Scientist: The target is a transposase from the Terrabacteria group, possibly a single domain of it.

Target sequence: MGIIFIDQSKLYIRDYVTEGERRKYSFHWQDKDNRLIIRWDNARHWPSVSTFPHHKHIGDKKAVSASNETGLKDVLGTIRDAILKVNRA

Starting minibinder: QNFFKKLYKFLLKLPNKDGKKKYFLAYVLSESDSEERRRILKKIIKIFYSFYEEAKKRGEDLKLRIEKLQ

Co-folded model of the target and the binder:
């Protein structure tokens, strides 16, 4: 499922429960040119991150970051604040 | 039914230049064939309603607007 915002950025949303009753999510936020801004997900590939399995990928950085934003409300709040900050400049 | 009434009230309170967002959102809801999509869309609507109420209490315009759902 995808959302296109007023700044033409896009959010693609996956949030489901697998056969093992484990929640999986992916929130992929990209700019108008389809370049990654932030992707939040909980794929279990990064055990050294303090918020494991939750993590985020920022832009084209290779290293992942800790993520306390694990739900859609947190993600939409981040996007709202980013859009609001640009409009104040 | 209570969900759709909340959706209608949410659409009435959104700033909207020509009503296209209202029709688009209703179209997406009617065309959904997935329980996952319906569940996520309900979450989105509730979250936007919450953000709208926050902005309204502060006399601010909600900057987070949906152009399109897919």
């Amino acid at each position: 499922m995808g959302i296109i915002f007023i700044d033409q950025s896009k959010l693609y949303i996956r949030d489901y429960v697998t056969e093992g009753e484990r929640r999986k999510y992916s929130f992929h936020w990209q700019d108008k040119d389809n370049r990654l801004i932030i992707r939040w997900d909980n794929a279990r590939h990064w055990p050294s991150v303090s918020t494991f399995p939750h993590h985020k990928h920022i832009g084209d950085k290779k290293a992942v970051s800790a993520s306390n934003e694990t739900g859609l409300k947190d993600v939409l709040g981040t996007i709202r604040d980013a859009i609001l900050k640009v409009n104040r400049a | 039914q209570n969900f759709f009434k909340k959706l209608y009230k949410f659409l009435l309170k959104l700033p909207n230049k020509d009503g296209k967002k209202k029709y688009f959102l209703a179209y997406v809801l009617s065309e959904s064939d997935s329980e996952e999509r319906r569940r996520i869309l309900k979450k989105i609507i509730k979250i936007f309603y919450s953000f709208y109420e926050e902005a309204k209490k502060r006399g601010e315009d909600l900057k987070l607007r949906i152009e399109k759902l897919q």

All the structures and binding outcomes here are computed predictions, with nothing measured.

The first trial is E36K. The binder's helical E36 forms a salt bridge with the target's R14. What does reversing the charge do?

Colleague: Predicted affinity falls steeply, and no reliable binding pose emerges. Lysine would put a positive charge beside the arginine, so the likely cause is an attraction turned into a repulsion.

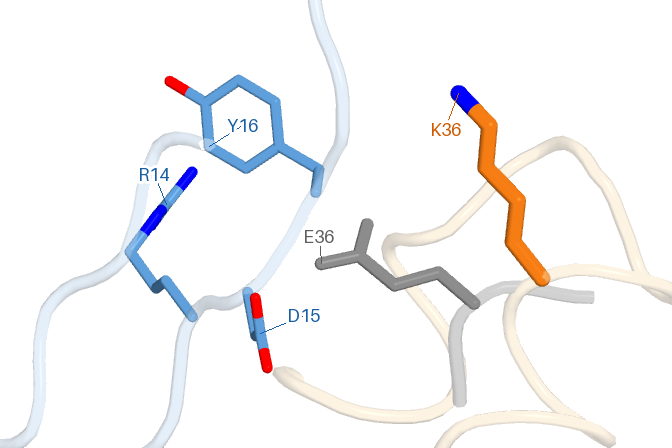
E36K beside the target's R14, D15 and Y16, with the old side chain gray, the new one orange and target residues blue. Only one of the repeated predictions is pictured each time, with dashes for its possible hydrogen bonds; the description keeps to bonds found in a majority of the models.

Scientist: Further along the binder's helix, I47 rests against L72, K73 and L76 of a target helix. What about I47Q?

Colleague: It scores below the parent, still the starting design, and its placement becomes uncertain. Glutamine's amide needs hydrogen-bond partners that the two leucines cannot supply, which probably makes it a poor substitute for isoleucine.

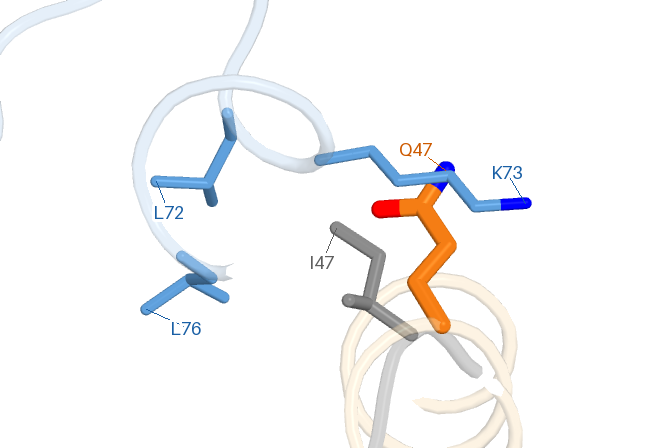
I47Q, overlaid on the parent's pose, with the target's L72, K73 and L76.

Scientist: Its neighbor F48 also touches the target's L76. How does F48D fare?

Colleague: Predicted affinity is much lower, with no dependable pose. Aspartate removes a large hydrophobic ring and brings a charge that is costly to bury. That could disturb the interface, the binder's own packing, or both.

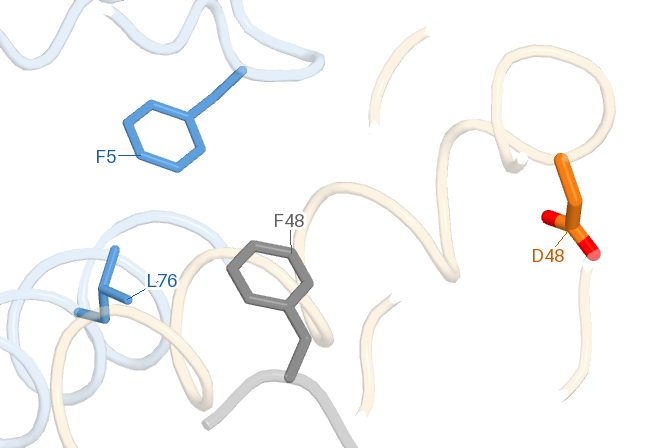
F48D, overlaid on the parent's pose, with the target's F5 and L76.

Scientist: Next is I47E/L64N/Q70S. I47 sits against the target helix as before. On the binder's C-terminal strand, L64 contacts the target's F5 and R80, and Q70 pairs its backbone with the target's G2.

Colleague: The combination scores far below the parent and cannot be placed with confidence. Two hydrophobic contact residues become polar or charged, which plausibly explains it. I47E fits the pattern of I47Q, but the three mutations cannot be separated.

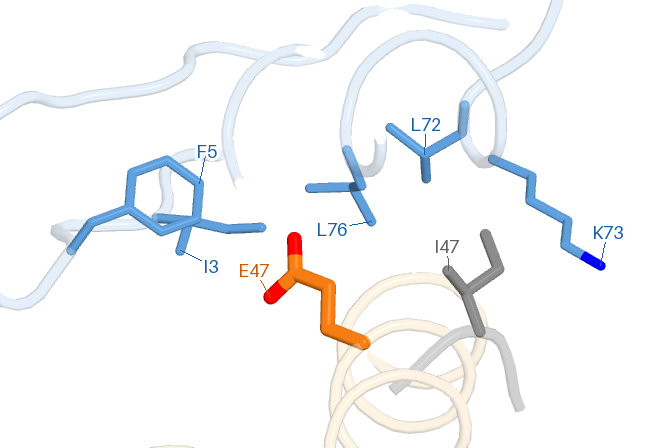
I47E, overlaid on the parent's pose, with the target's I3, F5, L72, K73 and L76.

Scientist: S30 lies on an earlier binder strand and has no consistent contact with the target. What happens with S30F?

Colleague: Predicted affinity rises, and S30F becomes the parent. The new ring settles against the target's M1, and the pose shifts. The binder's F24 now meets the target's F5, and Y23 hydrogen-bonds to the target's N87 through a backbone group. Meanwhile, the binder's K22 comes near the similarly charged R88, and F48 leaves L76. Phenylalanine against methionine is a favorable hydrophobic pairing, and it may help seat the strand carrying residue 30 along the target's N-terminal strand.

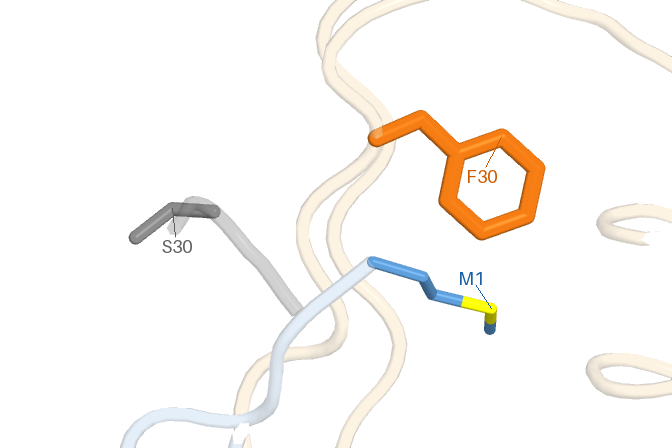
S30F and the target's M1, with the previous binder overlaid on the new pose.

Scientist: Back on the binder's helix, F51 lies across the target's K73, L76, G77 and R80. What does F51H do?

Colleague: There is a large fall in predicted affinity, and the pose is no longer well defined. G77 has no side chain, leaving room for a ring between the leucine and the long stems of lysine and arginine. Histidine is aromatic too, but probably too small and polar to fill that space well.

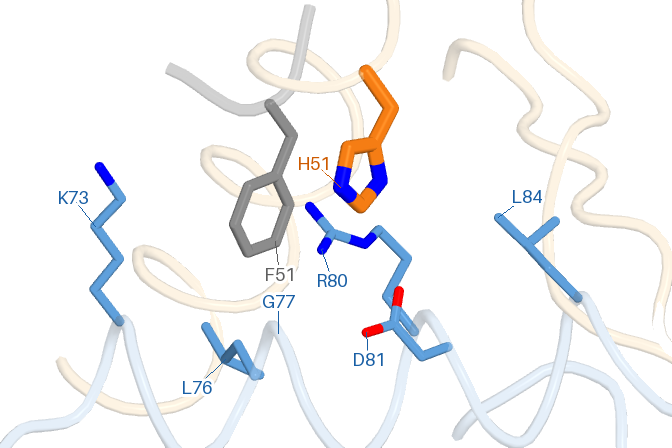
F51H, overlaid on the parent's pose, with the target's K73, L76, G77, R80, D81 and L84.

Scientist: And R37L/I40T/F51H? Besides the contacts of F51, the binder's R37 touches the target's M1, while I40 touches M1 and I13.

Colleague: This scores far below the parent, again without a trustworthy pose. F51H alone causes a large drop, so we learn little about the other two. Threonine might cover M1 and I13 less well than isoleucine, but this trial cannot establish that.

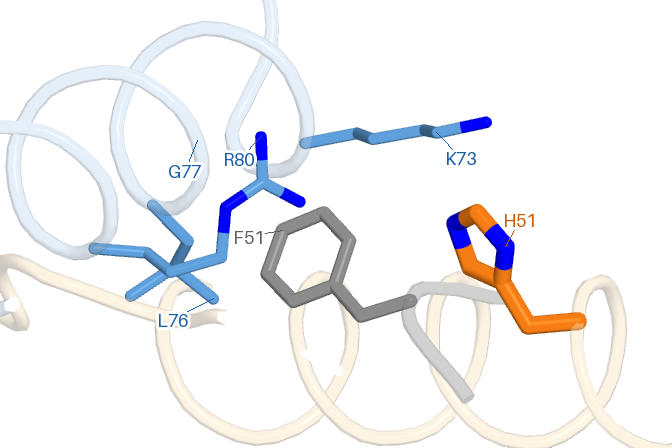
F51H from the triple mutant, overlaid on the parent's pose, with the target's K73, L76, G77 and R80.

Scientist: A26, on the same binder strand as F30, touches the target's F5. What comes of A26L?

Colleague: Predicted affinity is lower. The leucine contacts the target's I3 instead and pairs its backbone with I4, while the binder's I44 reaches M1. But the binder's L25 loses its backbone bond to the target's I6, Y23 loses its bond to N87, and K22 moves away from R88. The bulkier side chain seems to disturb how the strands line up, suggesting that space here is tight.

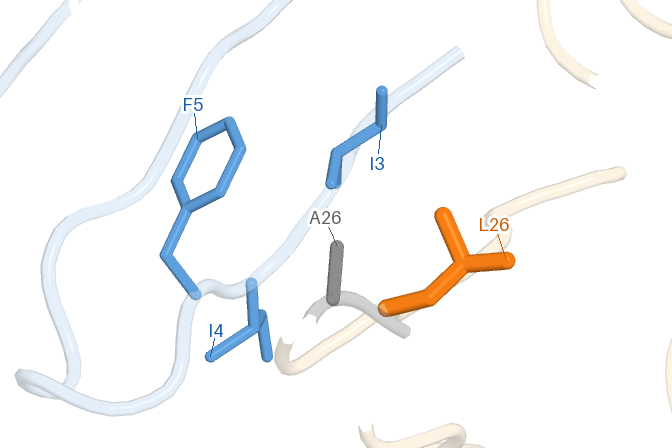
A26L with the target's I3, I4 and F5.

Scientist: What about F51N, replacing the ring that covers the target's K73, L76, G77 and R80?

Colleague: Predicted affinity falls sharply, and the complex has no convincing arrangement. Like histidine, asparagine is smaller and more polar than phenylalanine. Both results suggest that this patch needs a broad nonpolar surface.

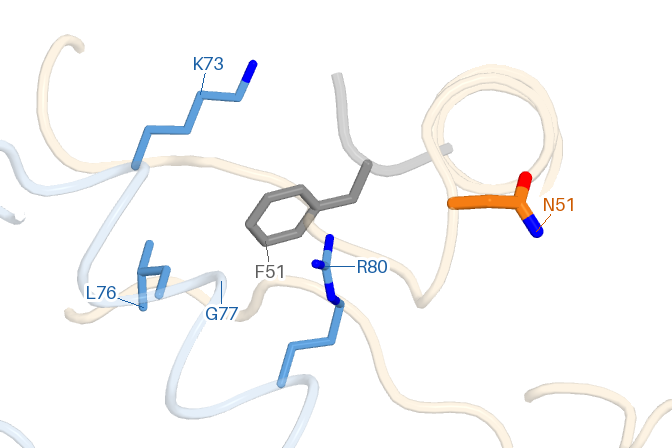
F51N, overlaid on the parent's pose, with the target's K73, L76, G77 and R80.

Scientist: The binder's K22, also on the strand with F30, leans against the target's R88, with two positive charges close together. How does K22P do?

Colleague: It scores below the parent. Proline makes no lasting target contact, and two hydrogen bonds disappear, from the binder's Y23 to N87 and from its S50 to K73. The charge clash is gone, but proline lacks a backbone NH and fits poorly in most strands, so distortion may outweigh that relief.

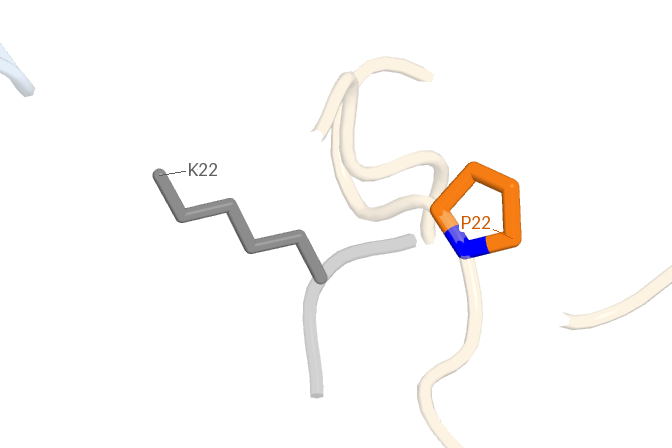
K22P, with the parent overlaid on the new pose and no target residue near enough to show.

Scientist: On that strand, L29 pairs its backbone with the target's G2 and touches I4. What is the effect of L29T?

Colleague: Predicted affinity is higher, so L29T joins S30F in the parent. Threonine keeps both interactions and adds a hydrogen bond to the backbone of G2. Elsewhere, the binder's F3 reaches the target's I4, and E36 reaches Y16. Threonine's branched shape suits strands, and its hydroxyl has a partner here, which probably helps secure the pairing.

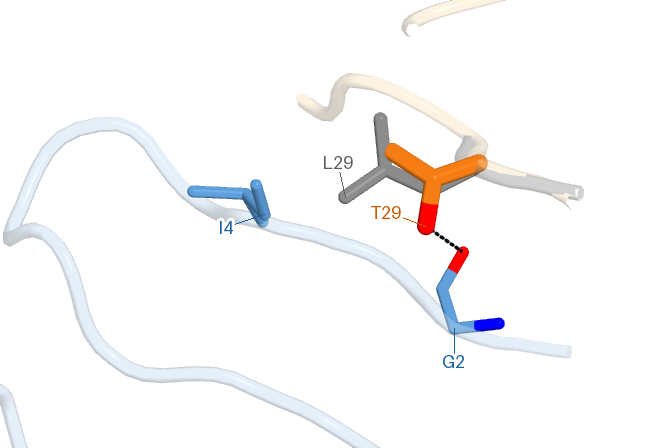
L29T with the target's G2 and I4.

Scientist: The binder's helical K43 forms a salt bridge with the target's D15. What does K43E do?

Colleague: Predicted affinity is essentially unchanged, and the parent keeps its lysine. Glutamate now sits near the negative D15, yet there is no clear penalty. Perhaps water screens the pair, or the side chain has room to adjust. A salt bridge in a model need not contribute much.

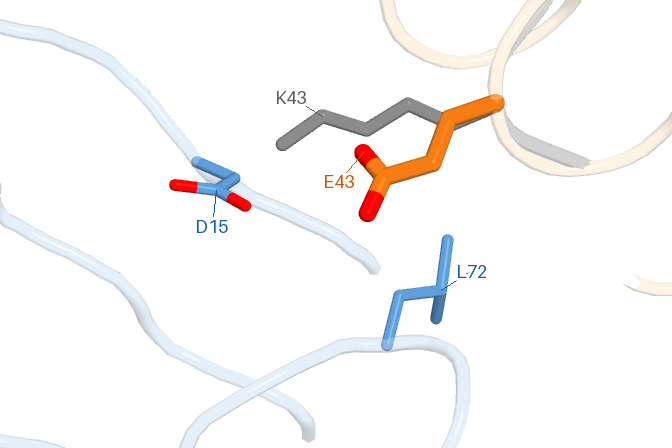
K43E with the target's D15 and L72.

Scientist: L25, in the binder's pairing strand, meets the target's I6 through both backbone hydrogen bonding and packing. And L25F?

Colleague: Predicted affinity falls. Phenylalanine retains both interactions, and the binder's E54 gains a salt bridge with R80. However, the binder's F3 and V28 lose their packing with the target's I4 and I3, respectively, and E31 loses its hydrogen bond to the backbone of M1. The larger ring may nudge the strand enough to loosen contacts further along.

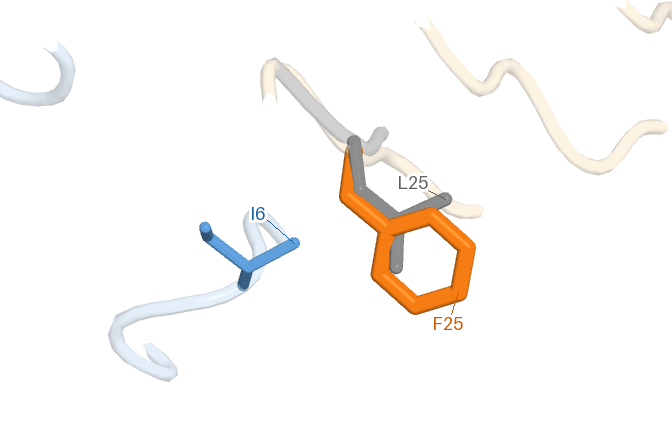
L25F with the target's I6.

Scientist: Now take K20W/A26K/S50D. The binder's K20 touches the target's R88, A26 touches F5, and S50 hydrogen-bonds to K73.

Colleague: Predicted affinity is far lower, and the pose shifts. D50 makes a salt bridge with K73, but neither W20 nor K26 holds a target contact. The binder's F3, L14 and F24 lose their packing, while L41, K63 and L64 return to contacts seen in the starting design. A long, charged residue at 26 may dislodge the pairing strand, consistent with A26L, although no single mutation can be blamed.

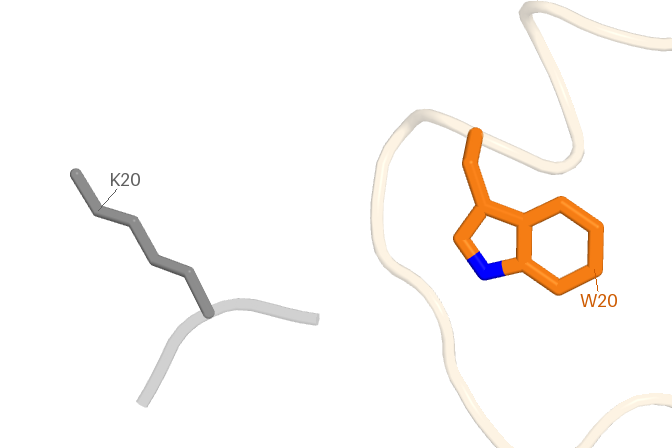
K20W, with the parent overlaid on the new pose and no target residue near enough to show.

Scientist: What about Y23I/S32P/L62P? The binder's strand residue Y23 touches the target's I6, while S32 and L62 sit in loops without regular target contacts.

Colleague: It scores above the parent, and all three mutations are carried forward. I23 still touches I6, and neither proline engages the target. The binder's F4 gains contacts with the target's I4, K10 and Y12, while F3, L14 and V28 lose theirs with I4, L84 and I3. Isoleucine favors strands and prolines can stiffen loops, so the binder may hold its shape better. The contacts alone do not explain the gain or show which mutation supplies it.

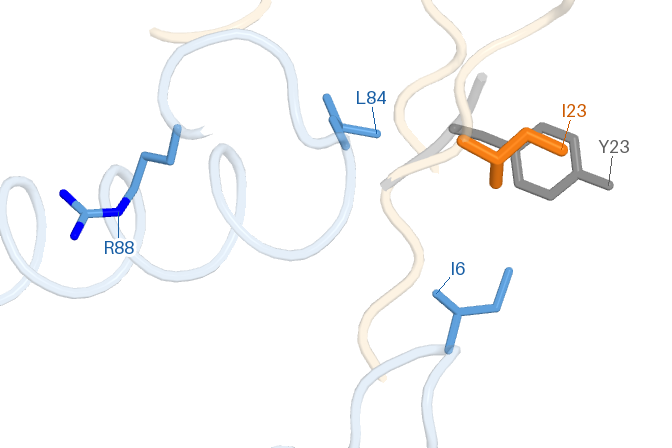
Y23I with the target's I6, L84 and R88.

Scientist: In this parent, E36 has its salt bridge with the target's R14, hydrogen-bonds to the backbone of D15 and touches Y16. What happens with E36Y?

Colleague: Predicted affinity falls a long way. Tyrosine keeps the hydrogen bond and packs against D15 and Y16, but the salt bridge is gone. So are the binder's contacts from F4 to K10, I23 to I6 and S50 to K73. Together with E36K, this suggests that the negative charge facing R14 matters, and that ring packing cannot replace it.

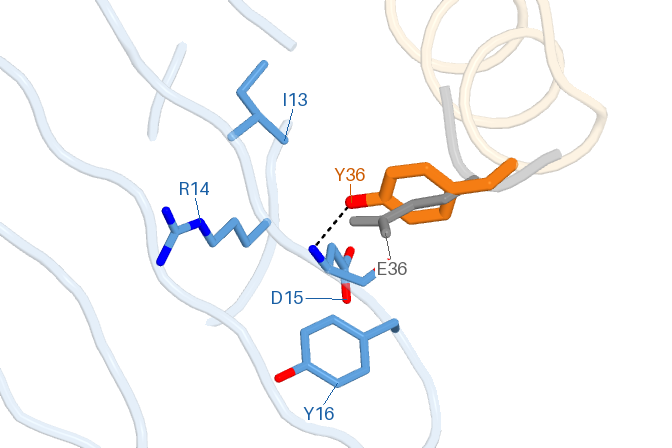
E36Y with the target's I13, R14, D15 and Y16.

Scientist: Next door on the helix, the binder's R37 lies against the target's M1. How does R37Q compare?

Colleague: Predicted affinity rises, and the mutation is kept. Glutamine still touches M1, the binder's E36 now also packs against R14, and I23 loses contact with I6. Removing a neighboring positive charge may leave E36 freer to engage R14, though that is an inference from small contact changes.

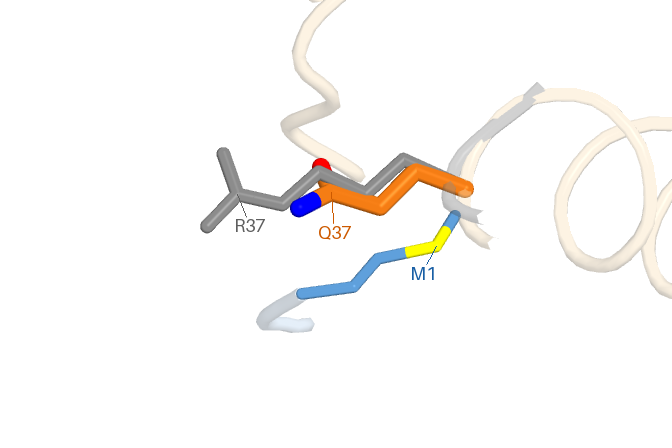
R37Q with the target's M1.

Scientist: Which design comes out best overall?

Colleague: The one carrying Y23I/L29T/S30F/S32P/R37Q/L62P. Its predicted affinity is far higher than that of the starting design, and its interface is modelled with confidence.

Final sequence: QNFFKKLYKFLLKLPNKDGKKKIFLAYVTFEPDSEEQRRILKKIIKIFYSFYEEAKKRGEDPKLRIEKLQ

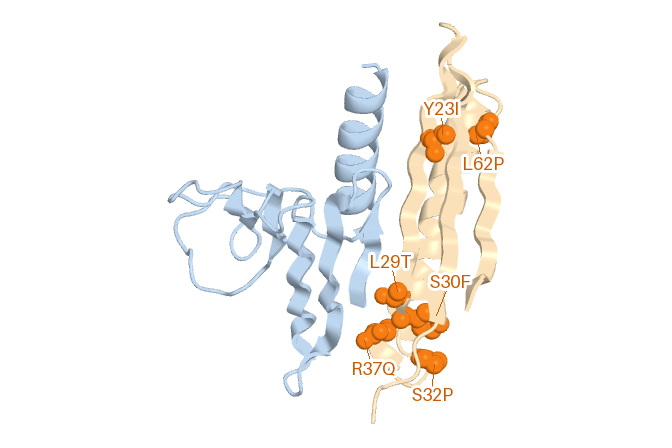
The final complex, with the target pale blue, the binder pale orange and side chains that differ from the start shown as orange spheres.

Scientist: So what does this target want from a binder?

Colleague: The predictions favor a strand paired with the target's N-terminus, alongside a helix that covers its hydrophobic surface. In the strand, binder residues 25, 27 and 29 form backbone bonds with the target's I6, I4 and G2. Leucine is preferred to phenylalanine at 25, a small alanine suits 26, and threonine adds a hydrogen bond at 29. F30 covers the target's M1, and F24 lies against F5, I79, R80 and I83.

On the binder's helix, the predictions favor an acidic residue at 36 facing R14, neutral glutamine at 37, and hydrophobic residues at 47 and 51 against the target helix, especially phenylalanine over G77. I40 and I44 add packing, and S50 and E54 supply polar contacts, though none of these is tested alone. The charge at 43 appears to matter little.

The changes they disfavor are losing the acid at 36, placing polar or charged groups at 47, 48 or 51, adding bulk at 25 or 26, and putting proline in the strand at 22.